Engineer: How does a nanobody grip a mostly greasy patch of helix and loop while satisfying the polar groups at its edge? The target is a Bacteroidota bifunctional 4-hydroxy-2-oxoglutarate aldolase/2-dehydro-3-deoxy-phosphogluconate aldolase.

Target: MLQQKNMDKPNKILDLIMDQGLVPLFYHDDAELCAGITTALYDGGVRILEFTNRGASALANFKKLRQLVDTKLPGMQLGIGTIKTARDAEAFIEAGADFIVCPIVHAGIAEVALKANVLWVPGCLTATEIAQAEAAGAKLVKIFPGSLVGPSYITAVKDIFPDHNINFSLL

Starting nanobody: QVQLQESGGGLVQAGGSLRLSCAASGNDDGIFVLGWYRQAPGKEREFVAAIFPIGFTFYADSVKGRFTISRDNAKNTVYLQMNSLKPEDTAVYYCASLGGQYWGQGTQVTVSS

The two are predicted to dock like this:
């Protein structure tokens, strides 16, 4: 029972992402500002949040946000975006990331995330990248950059992958 | 690349109002939280306000209740309505992405007593 619950965690986070419909994201070097923004988002009903690896303070501030969420913001799922290397994936998973978002499909990151039973969300644009992400175990891809495409592109790629268990997000 | 251009600064008497605008151009997948920072003479640049693409807002304590940030996503433009201005609000105001990846050139706001 406990092991089955742990194996279900990525699917539960996927379901929460799809139910919320959007994942707010941000980065800031100032840890107090990060805490204030995260609390305001939670008070506004947000339960899935993506912090991002966009500065030298990213890991330190993520750890502080992890502690804030664990102690004061029950039900908030805290993920990390802009993950481009397996080493960074390992560091943020160790810091307690609930999910990882990447701008790229990277097999080393996929392996680290799947081994840790952490939801991995790669960024893809083309059918080849989507197929590579699925082969590497992705359950959700982010169509990135979404500004270059629209909802009709999602329909088209779904038609290419009619028998696959992969989900798509523009944002 | 995203380019940010501020407008609307100027000279105003204490108690007055100004509205700053920030036009964003270029394409990044709308993932940037946009906002305002300010830098007064001899001081460090400080956070003022931010707005998420989905409309959530966050303010520094010093401006809460007096400043309102808003966003027109169709125009990629962010606004800062500044009411009840005080001499302490005198600064160069910068439009920026939250966390500082992109910055405008700044617009001067001067509040005379």
């Amino acid at each position: 029972m406990l092991q089955q619950k742990n194996m279900d965690k990525p699917n539960k986070i996927l379901d929460l992402i799809m139910d919320q419909g959007l994942v707010p994201l941000f980065y800031h070097d100032d840890a107090e500002l990060c805490a204030g923004i995260t609390t305001a988002l939670y008070d506004g009903g947000v339960r899935i949040l993506e912090f991002t690896n966009r500065g030298a303070s990213a890991l330190a501030n993520f750890k502080k946000l992890r502690q804030l969420v664990d102690t004061k913001l029950p039900g908030m799922q805290l993920g990390i975006g802009t993950i481009k290397t397996a080493r960074d994936a390992e560091a943020f998973i160790e810091a307690g990331a609930d999910f990882i978002v990447c701008p790229i499909v990277h097999a080393g990151i996929a392996e680290v995330a799947l081994k840790a039973n952490v939801l991995w969300v790669p960024g893809c644009l083309t059918a080849t990248e989507i197929a590579q992400a699925e082969a590497a175990g992705a359950k959700l891809v982010k169509i990135f950059p979404g500004s270059l495409v629209g909802p009709s592109y999602i329909t088209a790629v779904k038609d290419i992958f009619p028998d696959h268990n992969i989900n798509f997000s523009l944002l | 690349q995203v380019q940010l251009q501020e407008s609307g600064g100027g000279l105003v008497q204490a108690g007055g109002s100004l509205r700053l605008s920030c036009a964003a151009s270029g394409n990044d997948d709308g993932i940037f939280v946009l906002g305002w920072y300010r830098q007064a003479p001899g001081k460090e640049r400080e956070f003022v306000a931010a707005i998420f693409p989905i409309g959530f807002t966050f303010y520094a304590d010093s401006v809460k209740g007096r400043f309102t940030i808003s966003r027109d996503n169709a125009k990629n433009t962010v606004y800062l309505q500044m009411n009840s201005l005080k001499p302490e609000d005198t600064a160069v105001y910068y439009c920026a992405s939250l966390g500082g990846q992109y910055w405008g050139q700044g617009t001067q706001v001067t509040v005379s007593s």

Analyst: Every structure and binding outcome here is computed, not measured. Numbering is sequential along each chain, without antibody conventions. Mutations are always in the binder, and each round is compared with the reference, the best design so far.

Engineer: Gly99 in CDR3 makes a backbone hydrogen bond with target Tyr27. What does G99S do to binding?

Analyst: Predicted binding becomes much weaker, with no reliable pose. In this version of the loop, a side chain may disturb that bond.

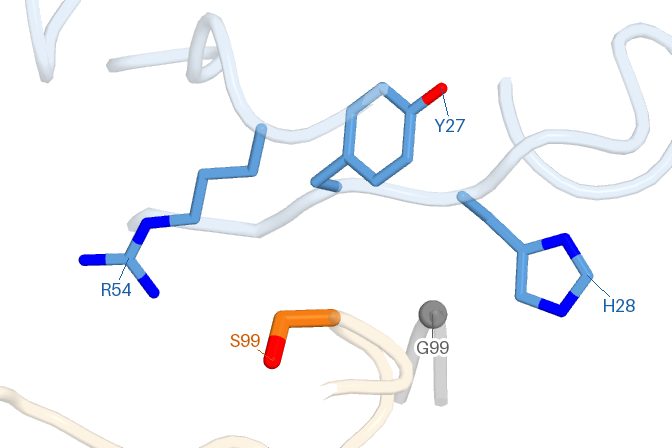
G99S overlaid on the earlier pose near target Tyr27, His28 and Arg54, with the old side chain gray, the new orange and target residues blue. The close-ups each come from a single predicted structure, whose polar contacts are dashed; the description keeps to bonds found in a majority of the models.

Engineer: Leu98 rests against target Phe26, His28 and Ile37. Your verdict on L98V?

Analyst: Strongly unfavourable in the prediction, and placement becomes uncertain. Valine probably lacks the reach.

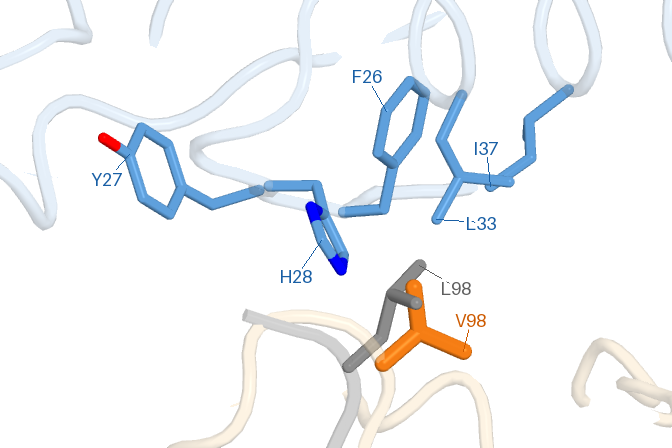
L98V beside target Phe26, His28 and Ile37.

Engineer: Asp29 in CDR1 hydrogen-bonds to target Gly146 and Ser147; Phe56 in CDR2 covers target Leu41, Gly44 and Val46. How do D29N and F56L alter the interaction?

Analyst: The modelled interaction is greatly diminished, without a dependable pose. Either the lost charge or the lost ring could be responsible.

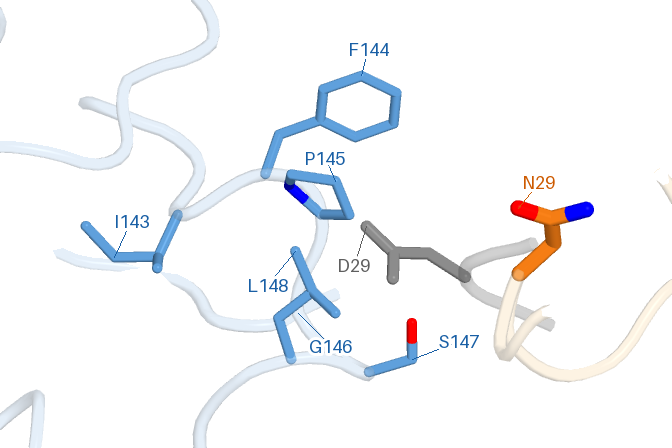
D29N overlaid on the earlier pose near target Gly146 and Ser147.

Engineer: Neither Phe32 nor Gly100 has a steady target contact. Which way does affinity move with F32N and G100E?

Analyst: Sharply upward in the prediction, making this the reference. Glu100 hydrogen-bonds to target His28, while Asn32 grazes target Leu25. A carboxylate suits histidine, though either mutation could supply the gain.

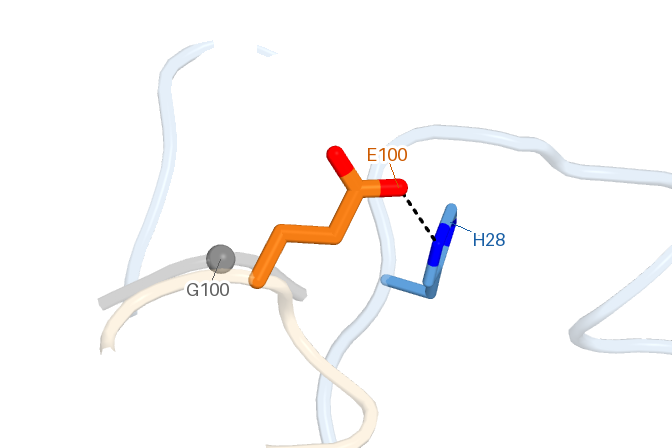
G100E beside target His28.

Engineer: Phe52 in CDR2 nestles among target Pro24, Phe26, Ile37 and Leu41. Gain, loss or no change from F52M?

Analyst: A large predicted loss, with no convincing placement. Flexible methionine probably cannot match the ring's fit.

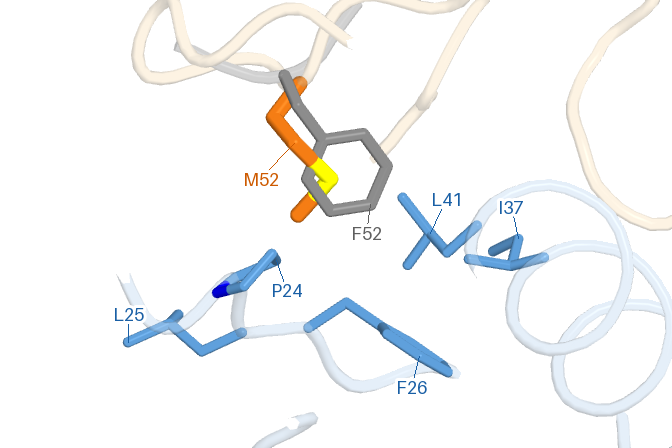
F52M among target Pro24, Phe26, Ile37 and Leu41.

Engineer: Asn32 grazes target Leu25, and Glu100 bonds to target His28. What follows from N32Y with E100L?

Analyst: Computed binding becomes much weaker, and the pose is unresolved. Leucine cannot make that hydrogen bond, and tyrosine restores bulk at 32; either may hurt.

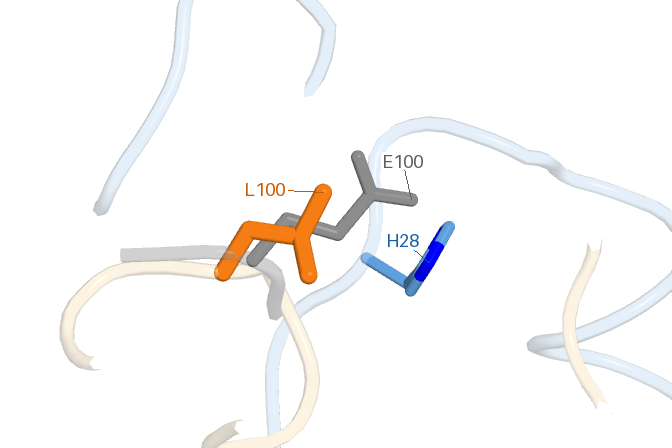
E100L beside target His28.

Engineer: Phe56 covers target Leu41, Gly44 and Val46. How do you judge F56V?

Analyst: Favourable; predicted binding goes up, and this becomes the reference. Val56 meets target Ala40 and Leu41. A compact, branched hydrophobe apparently sits better against this helix.

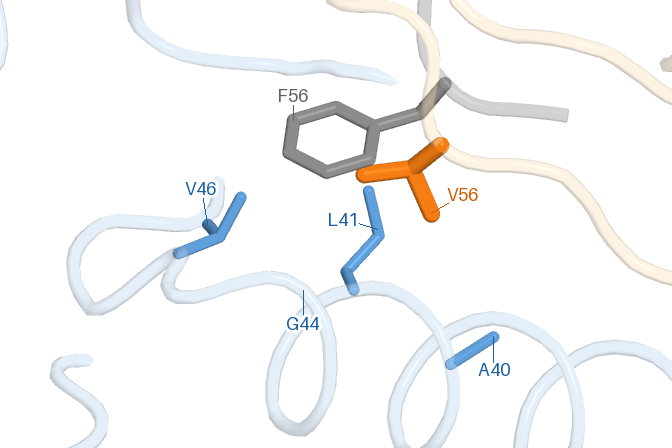
F56V near target Ala40, Leu41, Gly44 and Val46.

Engineer: Asp29 still bonds to target Gly146 and Ser147, and Gln101 brushes target Arg54. How do D29F and Q101L affect the interaction?

Analyst: It is greatly diminished in the model. Leu101 contacts target Tyr27 and Arg54, but Phe29 finds no steady partner. Binder Leu98 leaves target Phe26 and Ile37, and Glu100 loses its bond, suggesting the new contacts displace better ones.

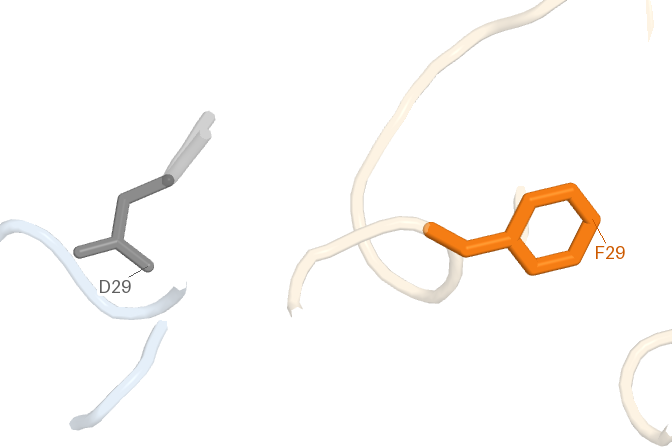
D29F with the old binder overlaid on the new pose, where no target residue is near enough to draw.

Engineer: Gly99 now only skims target Tyr27. Where does G99V take affinity?

Analyst: Far downward in the prediction, with no trustworthy pose. A branched side chain may crowd or distort the loop.

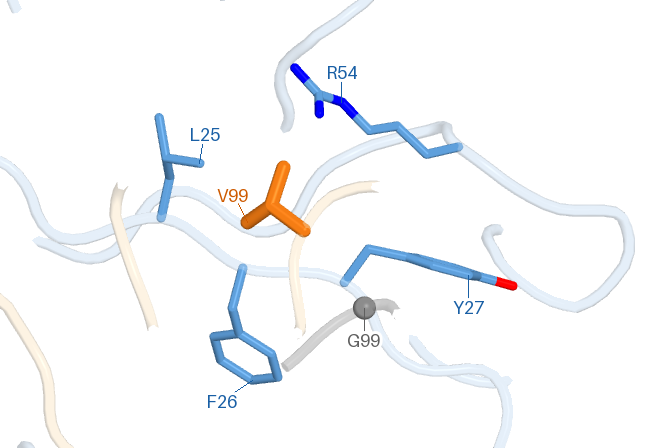
G99V overlaid on the earlier pose near target Phe26, Tyr27 and Arg54.

Engineer: Thr57 brushes target Ala40, and Leu98 lies against target Phe26 and Ile37. Gain or loss from T57S with L98G?

Analyst: A large computed loss. Ser57 keeps its light contact, but Gly98 merely grazes target Tyr27. A new salt bridge from binder Asp29 to target Arg54 does not compensate. Given L98V, losing leucine is the likelier cause.

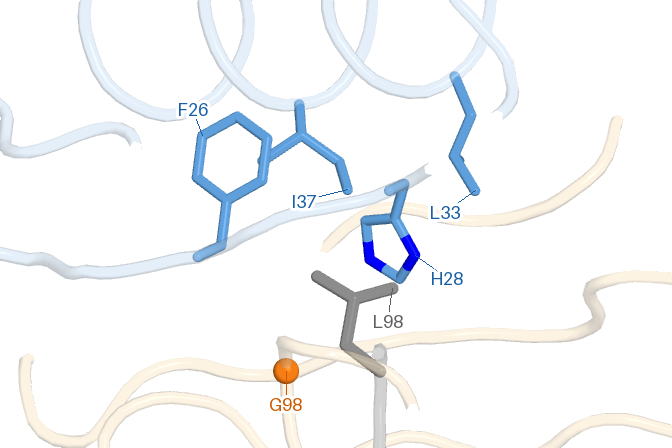
L98G near target Phe26, His28 and Ile37.

Engineer: Val56 meets target Ala40 and Leu41, and Gly99 skims target Tyr27. What is the consequence of V56M with G99V?

Analyst: Predicted binding becomes much weaker, with placement uncertain. G99V does that alone, so we learn little about methionine.

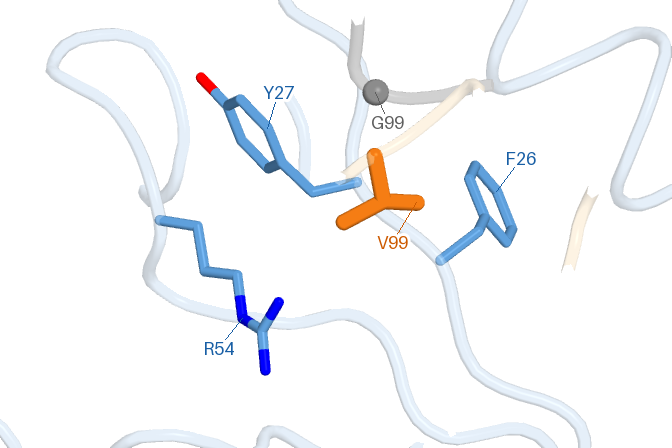
G99V overlaid on the earlier pose beside target Phe26, Tyr27 and Arg54.

Engineer: Phe52 occupies its hydrophobic patch, and Phe58 lies along target Leu33, Gly36, Ile37 and Ala40. Your verdict on F52W with F58K?

Analyst: Strongly unfavourable in the model, with no settled pose. Tryptophan may be too big, or lysine's charge ill suited to the nonpolar helix face.

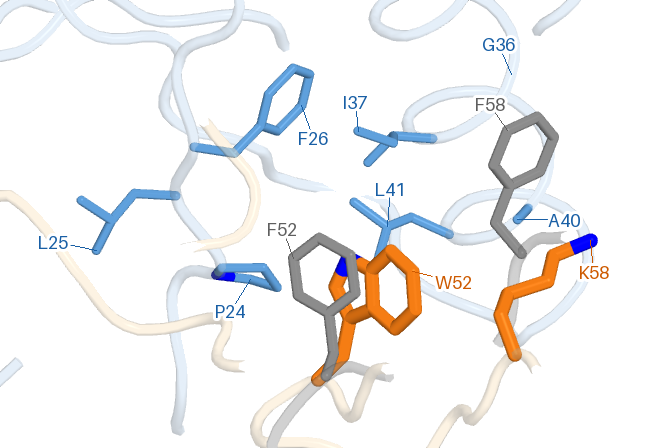
F52W and F58K near target Phe26, Gly36, Ile37 and Leu41.

Engineer: Gly30 lightly contacts target Leu25 and Arg54, and Phe58 lines that helix. How do G30K and F58M change the interaction?

Analyst: The predicted interaction is greatly diminished, and no reliable pose emerges. Lysine may repel target Arg54, or methionine may cover the helix poorly.

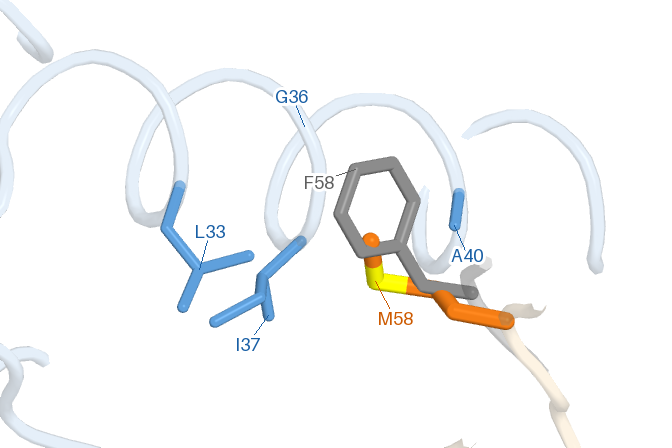
F58M beside target Leu33, Gly36, Ile37 and Ala40.

Engineer: Val33 brushes target Leu25, and Gly99 skims target Tyr27. Which way does affinity go with V33P and G99S?

Analyst: Upward in the prediction, giving a new reference. Pro33 contacts target Phe26, binder Ile31 settles against target Leu25, and Ser99 grazes target Tyr27 and His28. Proline may brace CDR1, but its effect is not isolated. Serine, harmful in the starting design, seems to depend on its surroundings.

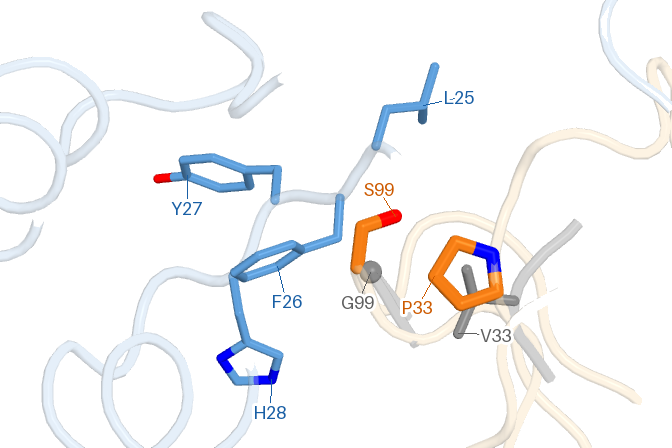
V33P and G99S near target Leu25, Phe26, Tyr27 and His28.

Engineer: Gly30 now has no steady partner, while Phe58 still spans target Leu33 to Ala40. Gain or loss from G30R with F58Q?

Analyst: A predicted loss. Arg30 finds no partner, Gln58 keeps only target Gly36 and Ile37, and binder Ile31 leaves target Leu25. Reduced hydrophobic coverage is a plausible cause.

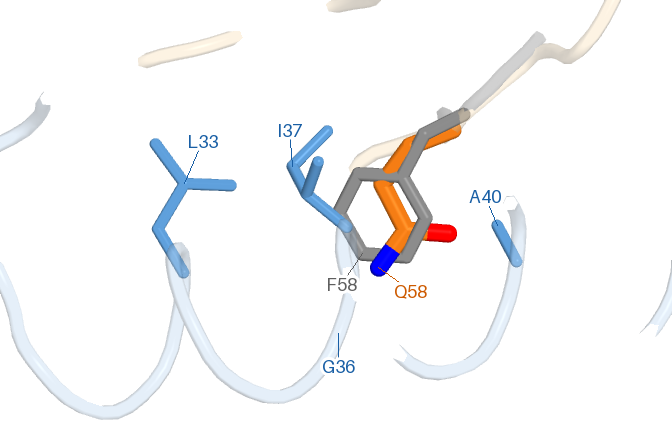
F58Q beside target Leu33, Gly36, Ile37 and Ala40.

Engineer: Asp29 now just brushes target Leu171, and Thr57 target Ala40. What do D29M and T57I do to binding?

Analyst: Modelled binding becomes weaker. Met29 has no steady contact, and Ile57 adds none. Binder Leu98 trades target Phe26 and Ile37 for a backbone bond to target Tyr27, and binder Ile31 loses target Leu25. Those shifts may explain the drop, though their cause is unclear.

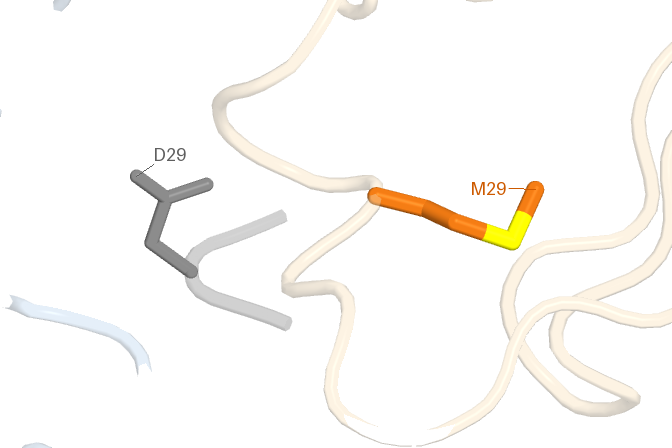
D29M with the old binder overlaid on the new pose, where no target residue is near enough to draw.

Engineer: Ile31 sits against target Leu25. How do you rate I31L?

Analyst: Unfavourable; predicted binding goes down. Leu31 contacts target Leu22 and Leu171 instead. With size unchanged, the branching pattern probably matters.

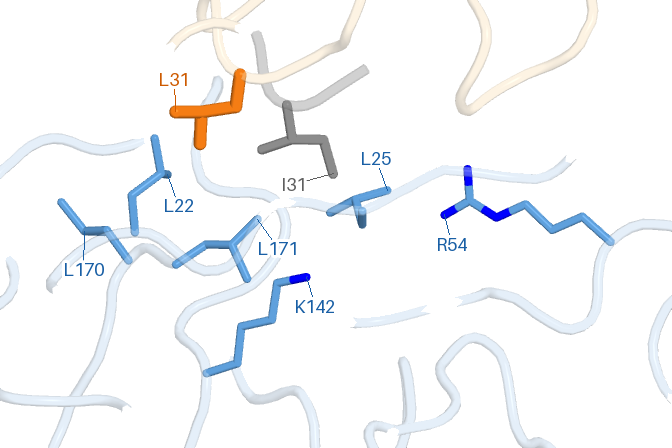
I31L among target Leu22, Leu25 and Leu171.

Engineer: Binder Asn27 grazes target Ser147, and Val56 meets target Ala40 and Leu41. How do N27S and V56N alter the interaction?

Analyst: It is greatly diminished in the prediction, with no dependable pose. A polar amide against those nonpolar residues is the likelier problem, although N27S could contribute.

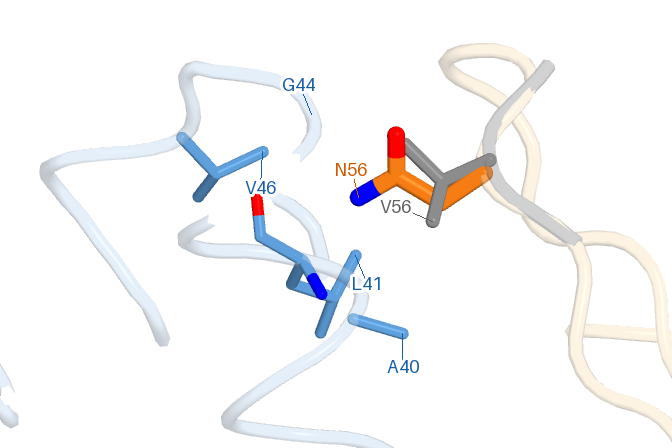
V56N overlaid on the earlier pose near target Ala40 and Leu41.

Engineer: Which design comes out best?

Analyst: The one carrying F32N, V33P, F56V, G99S and G100E, predicted to bind far better than the start.

Final nanobody: QVQLQESGGGLVQAGGSLRLSCAASGNDDGINPLGWYRQAPGKEREFVAAIFPIGVTFYADSVKGRFTISRDNAKNTVYLQMNSLKPEDTAVYYCASLSEQYWGQGTQVTVSS

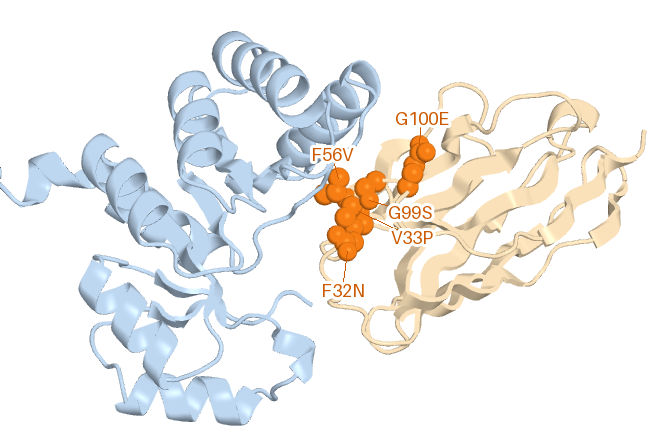
The final complex, with the target pale blue, the binder pale orange and side chains that differ from the start as orange spheres.

Engineer: What does this target want from a binder?

Analyst: The predictions favor a closely fitted hydrophobic core: Phe52 and Leu98 against target Phe26 and Ile37, Phe58 along the helix, and compact Val56 by target Ala40 and Leu41. Binder Ile31 and Pro33 cover target Leu25 and Phe26. Binder Phe47 and Ile54 also make nonpolar contacts, but their alternatives are untested.

At the edge, they favor hydrogen bonds from binder Tyr37 and Glu100 to target His28, and from binder Asn32 to target Arg54. Position 99 should stay small, with serine only in a compatible background.

They argue against shortening Leu98, replacing Phe52, putting leucine at 31 or valine at 99. With less certainty, since those mutations come in pairs, they also disfavor polar side chains at 56 or 58 and hydrophobic ones at 29.